The target is nitrogen regulatory protein P-II, and the site poses a problem of mixed chemistry. Aromatic and aliphatic side chains lie among lysines, arginines and a glutamate, so a binder has to cover the greasy surface while accommodating the charges beside it.

Target sequence: MKKIEAIIKPFKLDEVKEALQAAGLQGITVTEAKGFGRQKGHTELYRGAEYVVDFLPKVKIEIVLADESVDRAVEAIRKAAQTGRIGDGKIFVSNVEGAIRIRTGETGLDAI

The starting design was a helical minibinder of 83 residues: GYLSEEKAMELLYNLMLAMMYEVTEKMYDDFVEFNVEIIELAGRITAREVKRRFYGRFGERVAKMSEKVRRSLEEVFEEFINQ

Co-folded model of the target and the binder:
Amino acid sequence: MKKIEAIIKPFKLDEVKEALQAAGLQGITVTEAKGFGRQKGHTELYRGAEYVVDFLPKVKIEIVLADESVDRAVEAIRKAAQTGRIGDGKIFVSNVEGAIRIRTGETGLDAI
Amino acid sequence: GYLSEEKAMELLYNLMLAMMYEVTEKMYDDFVEFNVEIIELAGRITAREVKRRFYGRFGERVAKMSEKVRRSLEEVFEEFINQ
């Protein structure tokens, strides 16, 4: 199992949700994300649109998937979230060692 | 009083946070340009003047947003104006 975390521009949220649904993928969690993820050397000054965009609020989308669905999900998110301008965001993929559905106690792939 | 750079950035962040789910791509890009302009004026601009410029540029688009968002935007400005 993998977890996908996508940091995207807020106005792309609906398009990403629709693309994932069209790809047959559901179970999306959405959170507000603050712009603290930029690695800046202290030599870079407050300048221009790139700096501003890094500090504006973002939306984080999370979804947990079977391994074989990851490429489909990543492509759907990337295409839907893309503007071609700075600040389009990033997609992170990580391993998930376990999942448990609270309602039923189902585990692993049966829990997602 | 005049906004420090840090306070100007905090104000602009809170404005986007209030409206983030209802902005269009065009408004988002225009707001990024607005941020650049206001940050360049840090130390020389008041929160009241930022409010005037914000509504001058975005007022028609903000009027189409939900009442909840419009109220949140006013609260953000009031907080910074009354500091």
């Amino acid at each position: 199992m993998k977890k996908i975390e996508a940091i995207i521009k807020p106005f792309k949220l609906d398009e990403v949700k629709e693309a994932l649904q069209a790809a047959g993928l559901q179970g999306i969690t959405v959170t507000e994300a603050k712009g603290f993820g930029r690695q800046k050397g202290h030599t870079e000054l407050y300048r221009g649109a790139e700096y501003v965009v890094d500090f504006l609020p973002k939306v984080k989308i999370e979804i947990v998937l079977a391994d074989e669905s990851v490429d489909r999900a990543v492509e759907a998110i990337r295409k839907a979230a893309q503007t071609g301008r700075i600040g389009d965001g990033k997609i992170f993929v990580s391993n998930v060692e376990g999942a448990i559905r609270i309602r039923t106690g189902e585990t692993g792939l049966d829990a997602i | 009083g005049y906004l420090s750079e840090e306070k100007a950035m905090e104000l602009l962040y809170n404005l986007m946070l209030a409206m983030m789910y209802e902005v269009t791509e065009k408004m988002y890009d225009d707001f990024v340009e607005f941020n650049v302009e206001i940050i360049e004026l840090a130390g020389r601009i008041t929160a009241r003047e930022v409010k005037r410029r914000f509504y001058g540029r975005f007022g028609e688009r903000v009027a189409k947003m939900s009442e909840k968002v419009r109220r949140s935007l006013e609260e953000v400005f009031e907080e910074f104006i009354n500091q």

All structures and effects on binding here were computed rather than measured, and they may be mistaken. Each design was made from the working design, meaning the best so far, and compared with it.

The first design was M9Y+L12D+E25I+V36I. In the binder, Met9 had rested on the target's Tyr51 and Phe55, Leu12 had grazed its Leu56, Glu25 had met its Phe11 and Thr83, and Val36 its Gly48. Predicted affinity decreased sharply, and no reliable bound arrangement emerged. An aspartate beside nonpolar surface may have been costly, but any of the mutations could have contributed.

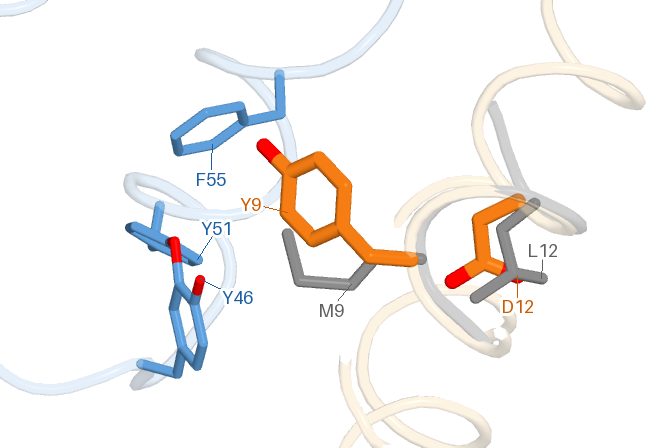
M9Y+L12D overlaid on the earlier pose near target Tyr46, Tyr51 and Phe55, with old side chains gray, new ones orange and target residues blue. The close-ups each come from a single predicted structure, whose polar contacts are dashed; a bond that most other predictions lack is treated as absent in the text.

Y28E replaced a tyrosine in binder helix 2 that lay against the target's Lys9, Pro10, Phe11 and Leu56. The mutation was predicted to be deleterious. The glutamate formed a salt bridge with Lys9 but lost Pro10, and other binder residues slipped off the target's Phe55 and Leu56. The ion pair apparently could not replace the broad packing of a ring.

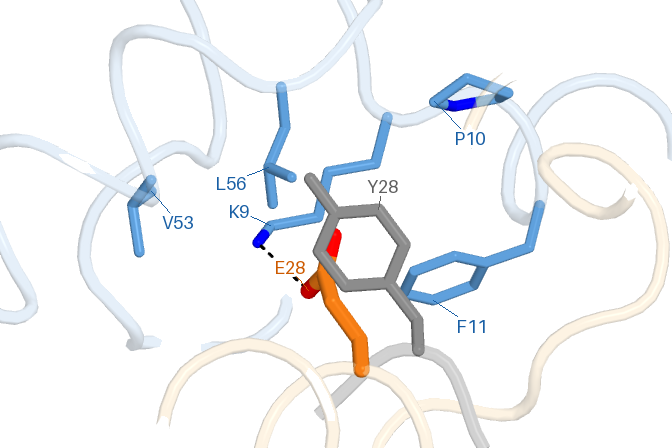
Y28E beside target Lys9, Pro10, Phe11 and Leu56.

In helix 1, M16W changed a methionine that touched the target's Leu56 and Pro57. This design was predicted to bind far more weakly. It could not be placed with confidence, perhaps because a rigid indole did not fit where a flexible chain had.

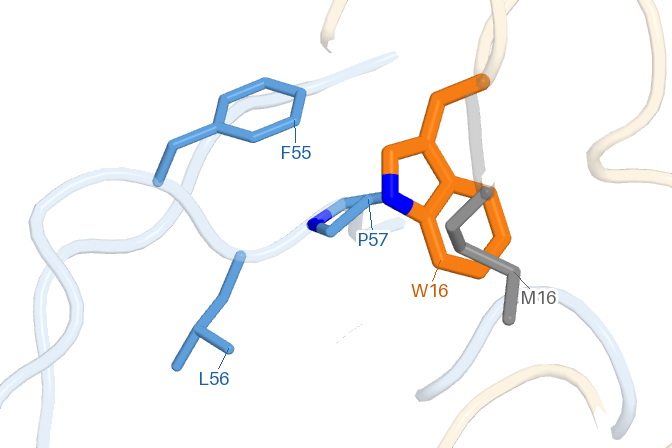
M16W beside target Phe55, Leu56 and Pro57.

M16L+E25I+N35Y+V36I altered the same methionine, along with helix 2 residues that met the target's Phe11, Thr83, Val52 and Gly48. It came out far behind in the prediction, with no dependable pose to inspect. E25I+V36I had also been in the first design, which made the pair suspect without isolating it.

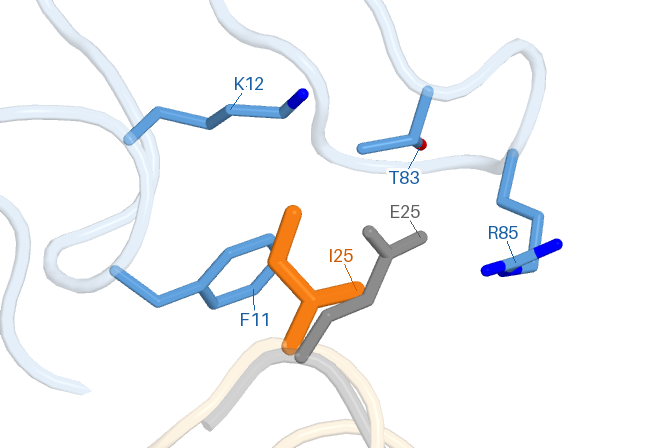
E25I overlaid on the earlier pose near target Phe11, Lys12, Thr83 and Arg85.

Y21F removed the hydroxyl from a binder loop tyrosine in contact with the target's Leu13, Glu32 and Val59. It was predicted to be neutral and was not adopted. Phenylalanine kept Leu13 and Val59, while the binder's Leu17 took up contact with Glu32. The hydroxyl therefore seemed to add little.

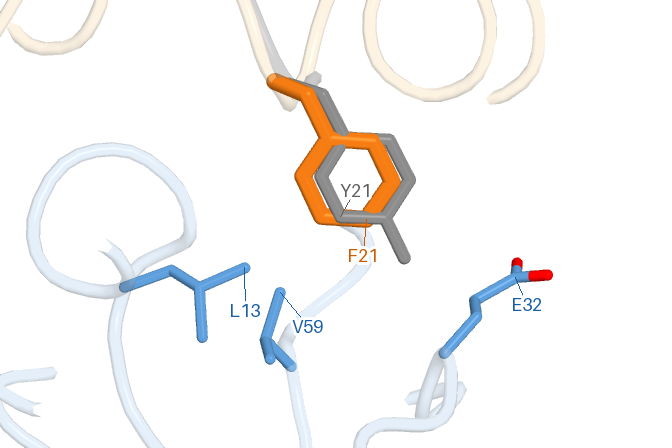
Y21F with target Leu13, Glu32 and Val59.

Y28F+D29L changed both the binder tyrosine over the target's Lys9, Pro10, Phe11 and Leu56 and the aspartate paired with its Arg85. The predicted effect was strongly negative. Phenylalanine held only Phe11 and Leu56, and leucine touched Arg85 without a salt bridge. The missing hydroxyl, a greasy residue facing arginine, or both could have been responsible.

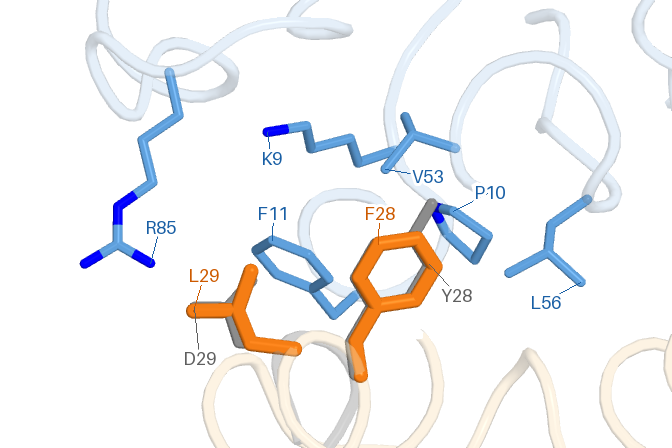
Y28F+D29L with target Lys9, Pro10, Phe11, Leu56 and Arg85.

Next came Y13E+M16V+E25N+F31L. The binder's Tyr13 had covered the target's Lys34, Phe55, Leu56 and Pro57. Its Met16 and Phe31 also reached Leu56, and its Glu25 met target Phe11 and Thr83. Predicted affinity fell steeply, leaving no trustworthy model of the complex. Shrinking several side chains around Leu56 at once plausibly removed too much packing.

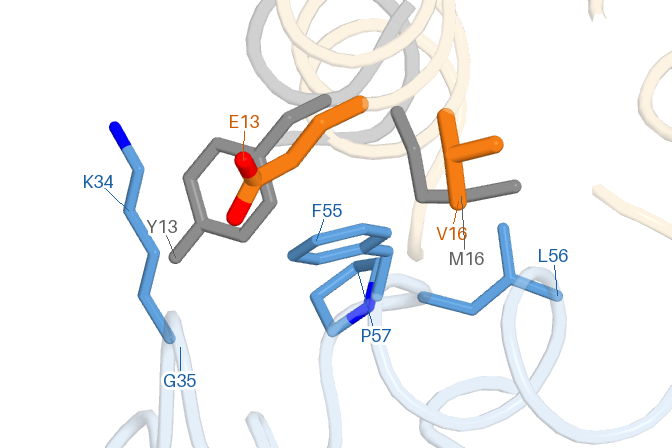
Y13E+M16V near target Lys34, Phe55, Leu56 and Pro57.

M9K+T24S exchanged the methionine on the target's Tyr51 and Phe55 and a loop threonine that brushed its Phe11. The design came out behind in the prediction. Lysine hydrogen-bonded to Tyr51 but left Phe55, while serine remained a marginal contact. A charge may have suited that aromatic patch poorly, although the serine could also have mattered.

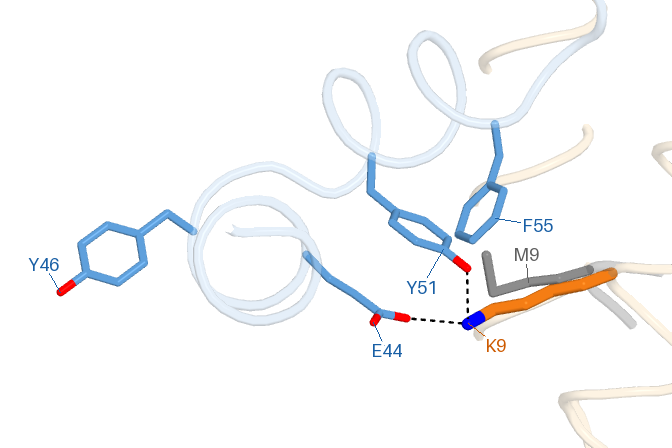
M9K among target Glu44, Tyr46, Tyr51 and Phe55.

E40Y changed a helix 2 glutamate that had no persistent contact with the target. Predicted affinity decreased. The tyrosine found no partner either, and the binder lost packing elsewhere, on the target's Tyr51, Leu13 and Ala49. Local contacts did not explain this result.

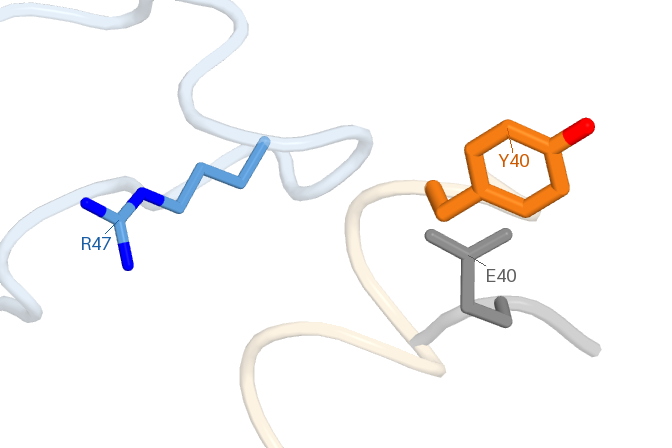
E40Y with target Arg47.

M9I put a branched side chain in place of the methionine against the target's Tyr51 and Phe55. Predicted affinity was essentially unchanged, so the starting sequence remained the working design. Isoleucine kept only Phe55, and the binder's Tyr13 and Val32 lost target Phe55 and Val52, respectively. Methionine's longer reach appeared dispensable.

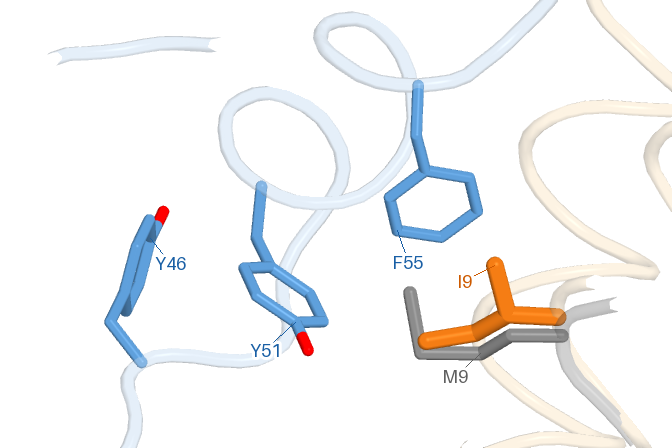
M9I near target Tyr46, Tyr51 and Phe55.

L17R+S72R replaced a helix 1 leucine on the target's Pro57 and a helix 4 serine with no lasting target contact. The pair was predicted to be beneficial and entered the working design. The binder's Arg17 formed a salt bridge with target Glu32, while its Tyr21 let go of that glutamate and its Tyr13 left target Phe55. Since the new Arg72 made no regular contact, the salt bridge was the likelier cause, though it was not tested alone.

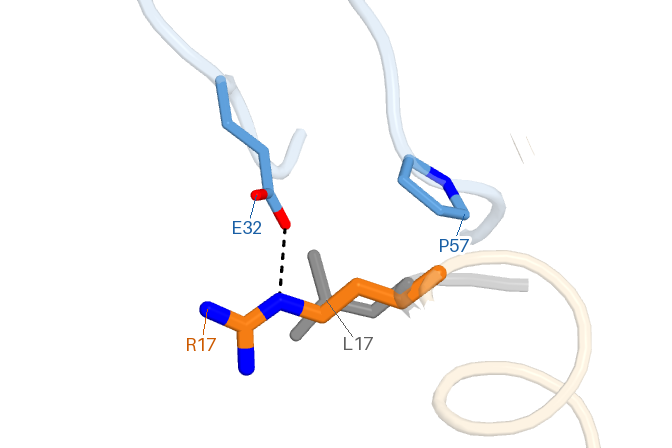
L17R with target Glu32 and Pro57.

On that background, N35S shortened a helix 2 residue lying against the target's Val52. Predicted affinity increased, and the serine was carried forward. It still touched Val52, while the binder's Tyr13, Tyr28 and Ile39 picked up target Phe55, Pro10 and Tyr51, respectively, and its Met16 lost target Leu56. The smaller side chain may have let the helices settle more snugly.

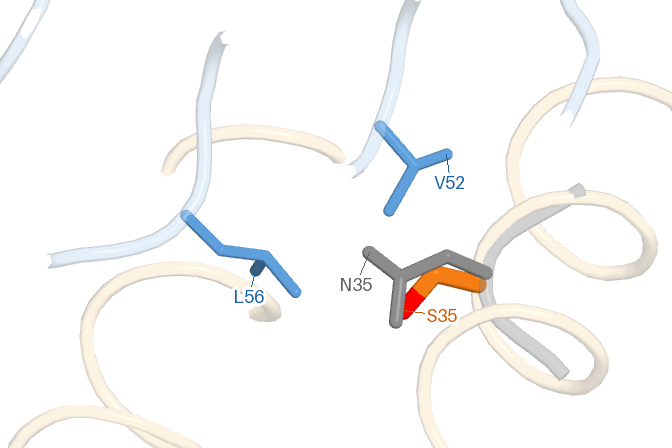
N35S beside target Val52 and Leu56.

Y13Q+V32M replaced the tyrosine spanning the target's Lys34, Phe55, Leu56 and Pro57, and the valine on its Ala49, Val52 and Val53. This was predicted to be strongly deleterious. Glutamine kept only Phe55, hydrogen-bonding to its backbone, and methionine kept only Val53. The binder's Arg17 also ended up near the like charge of target Lys34. Lost packing at either position probably outweighed the new hydrogen bond.

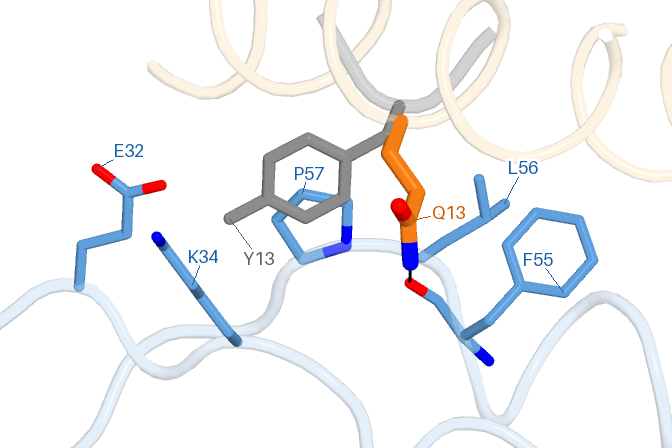
Y13Q near target Glu32, Lys34, Phe55, Leu56 and Pro57.

E5H+F31M followed. In the working design, the binder's loop residue Glu5 made a salt bridge to target Arg47 and a hydrogen bond to target Tyr51, while its Phe31 sat on target Leu56. The predicted effect was negative. Histidine retained both partners but not the salt bridge, and neither the new methionine nor the binder's Tyr28 held Leu56. Uncovering that leucine or losing the ion pair could each account for it.

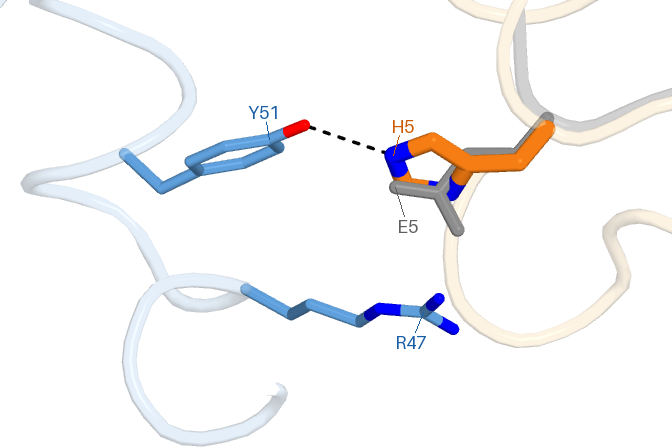
E5H with target Arg47 and Tyr51.

M9P+L15I+M27L+D29N changed the methionine on the target's Tyr51 and Phe55, two helical residues without regular target contacts, and the aspartate paired with its Arg85. It was predicted to bind more tightly and became the working design. Proline touched only Phe55, asparagine stayed against Arg85 without a salt bridge, and the binder's Glu5 lost its hydrogen bond to Tyr51. These contacts did not explain the gain, which may have arisen within the binder's own fold.

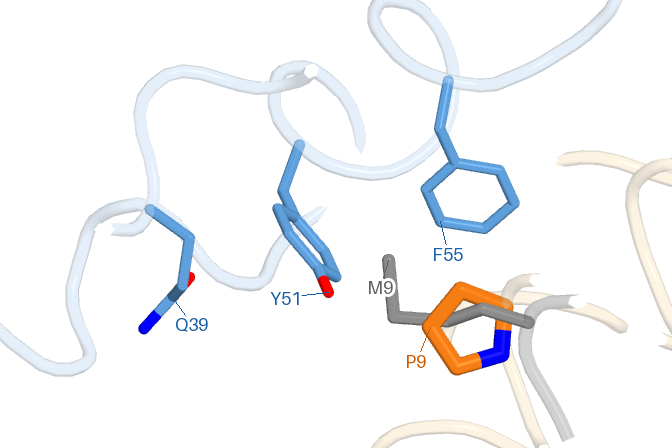
M9P near target Gln39, Tyr51 and Phe55.

P9K+T24N swapped the proline on the target's Phe55 and the threonine at the edge of its Phe11. The design was predicted to bind more weakly. Lysine still touched Phe55, but the binder's Glu5 lost its salt bridge to target Arg47, and its Tyr13 and Tyr28 came off target Phe55 and Leu56, respectively. Lysine again looked ill suited here, although both of its tests included a mutation at binder position 24.

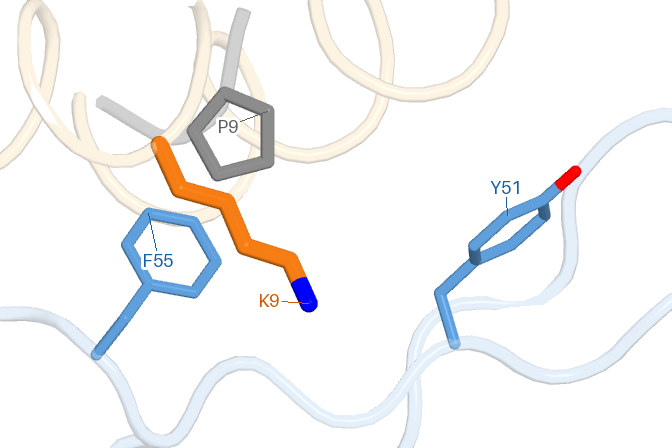
P9K beside target Tyr51 and Phe55.

The best design overall was M9P+L15I+L17R+M27L+D29N+N35S+S72R, which came out far ahead of the start in the prediction and had a confidently modelled interface.

Final sequence: GYLSEEKAPELLYNIMRAMMYEVTEKLYNDFVEFSVEIIELAGRITAREVKRRFYGRFGERVAKMSEKVRRRLEEVFEEFINQ

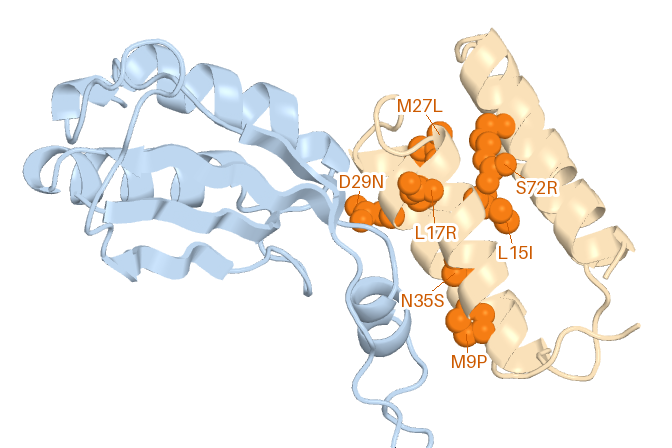
The whole final complex, with the target pale blue, the binder pale orange and the side chains that differ from the start as orange spheres.

For this target, the predictions favored broad packing over its Phe55, Leu56 and Pro57 and its Pro10 and Phe11. The binder supplied this with the rings of Tyr13, Tyr28 and Phe31 and the flexible chains of Met16 and Met20, with single mutations supporting Tyr28 and Met16 most directly. Either tyrosine or phenylalanine served at binder position 21. Around target Val52, compact binder residues such as Val32 and Ser35 were preferred. Among the charges, the favored design paired binder Arg17 with target Glu32 and binder Glu5 with target Arg47, whereas a neutral polar residue sufficed opposite target Arg85.

Binder position 9 accepted methionine, isoleucine or proline, while designs with lysine there fell behind. The predictions also argued against tryptophan at position 16, and against trading the tyrosines at 13 and 28 for smaller polar side chains, even when those offered a new salt bridge or hydrogen bond.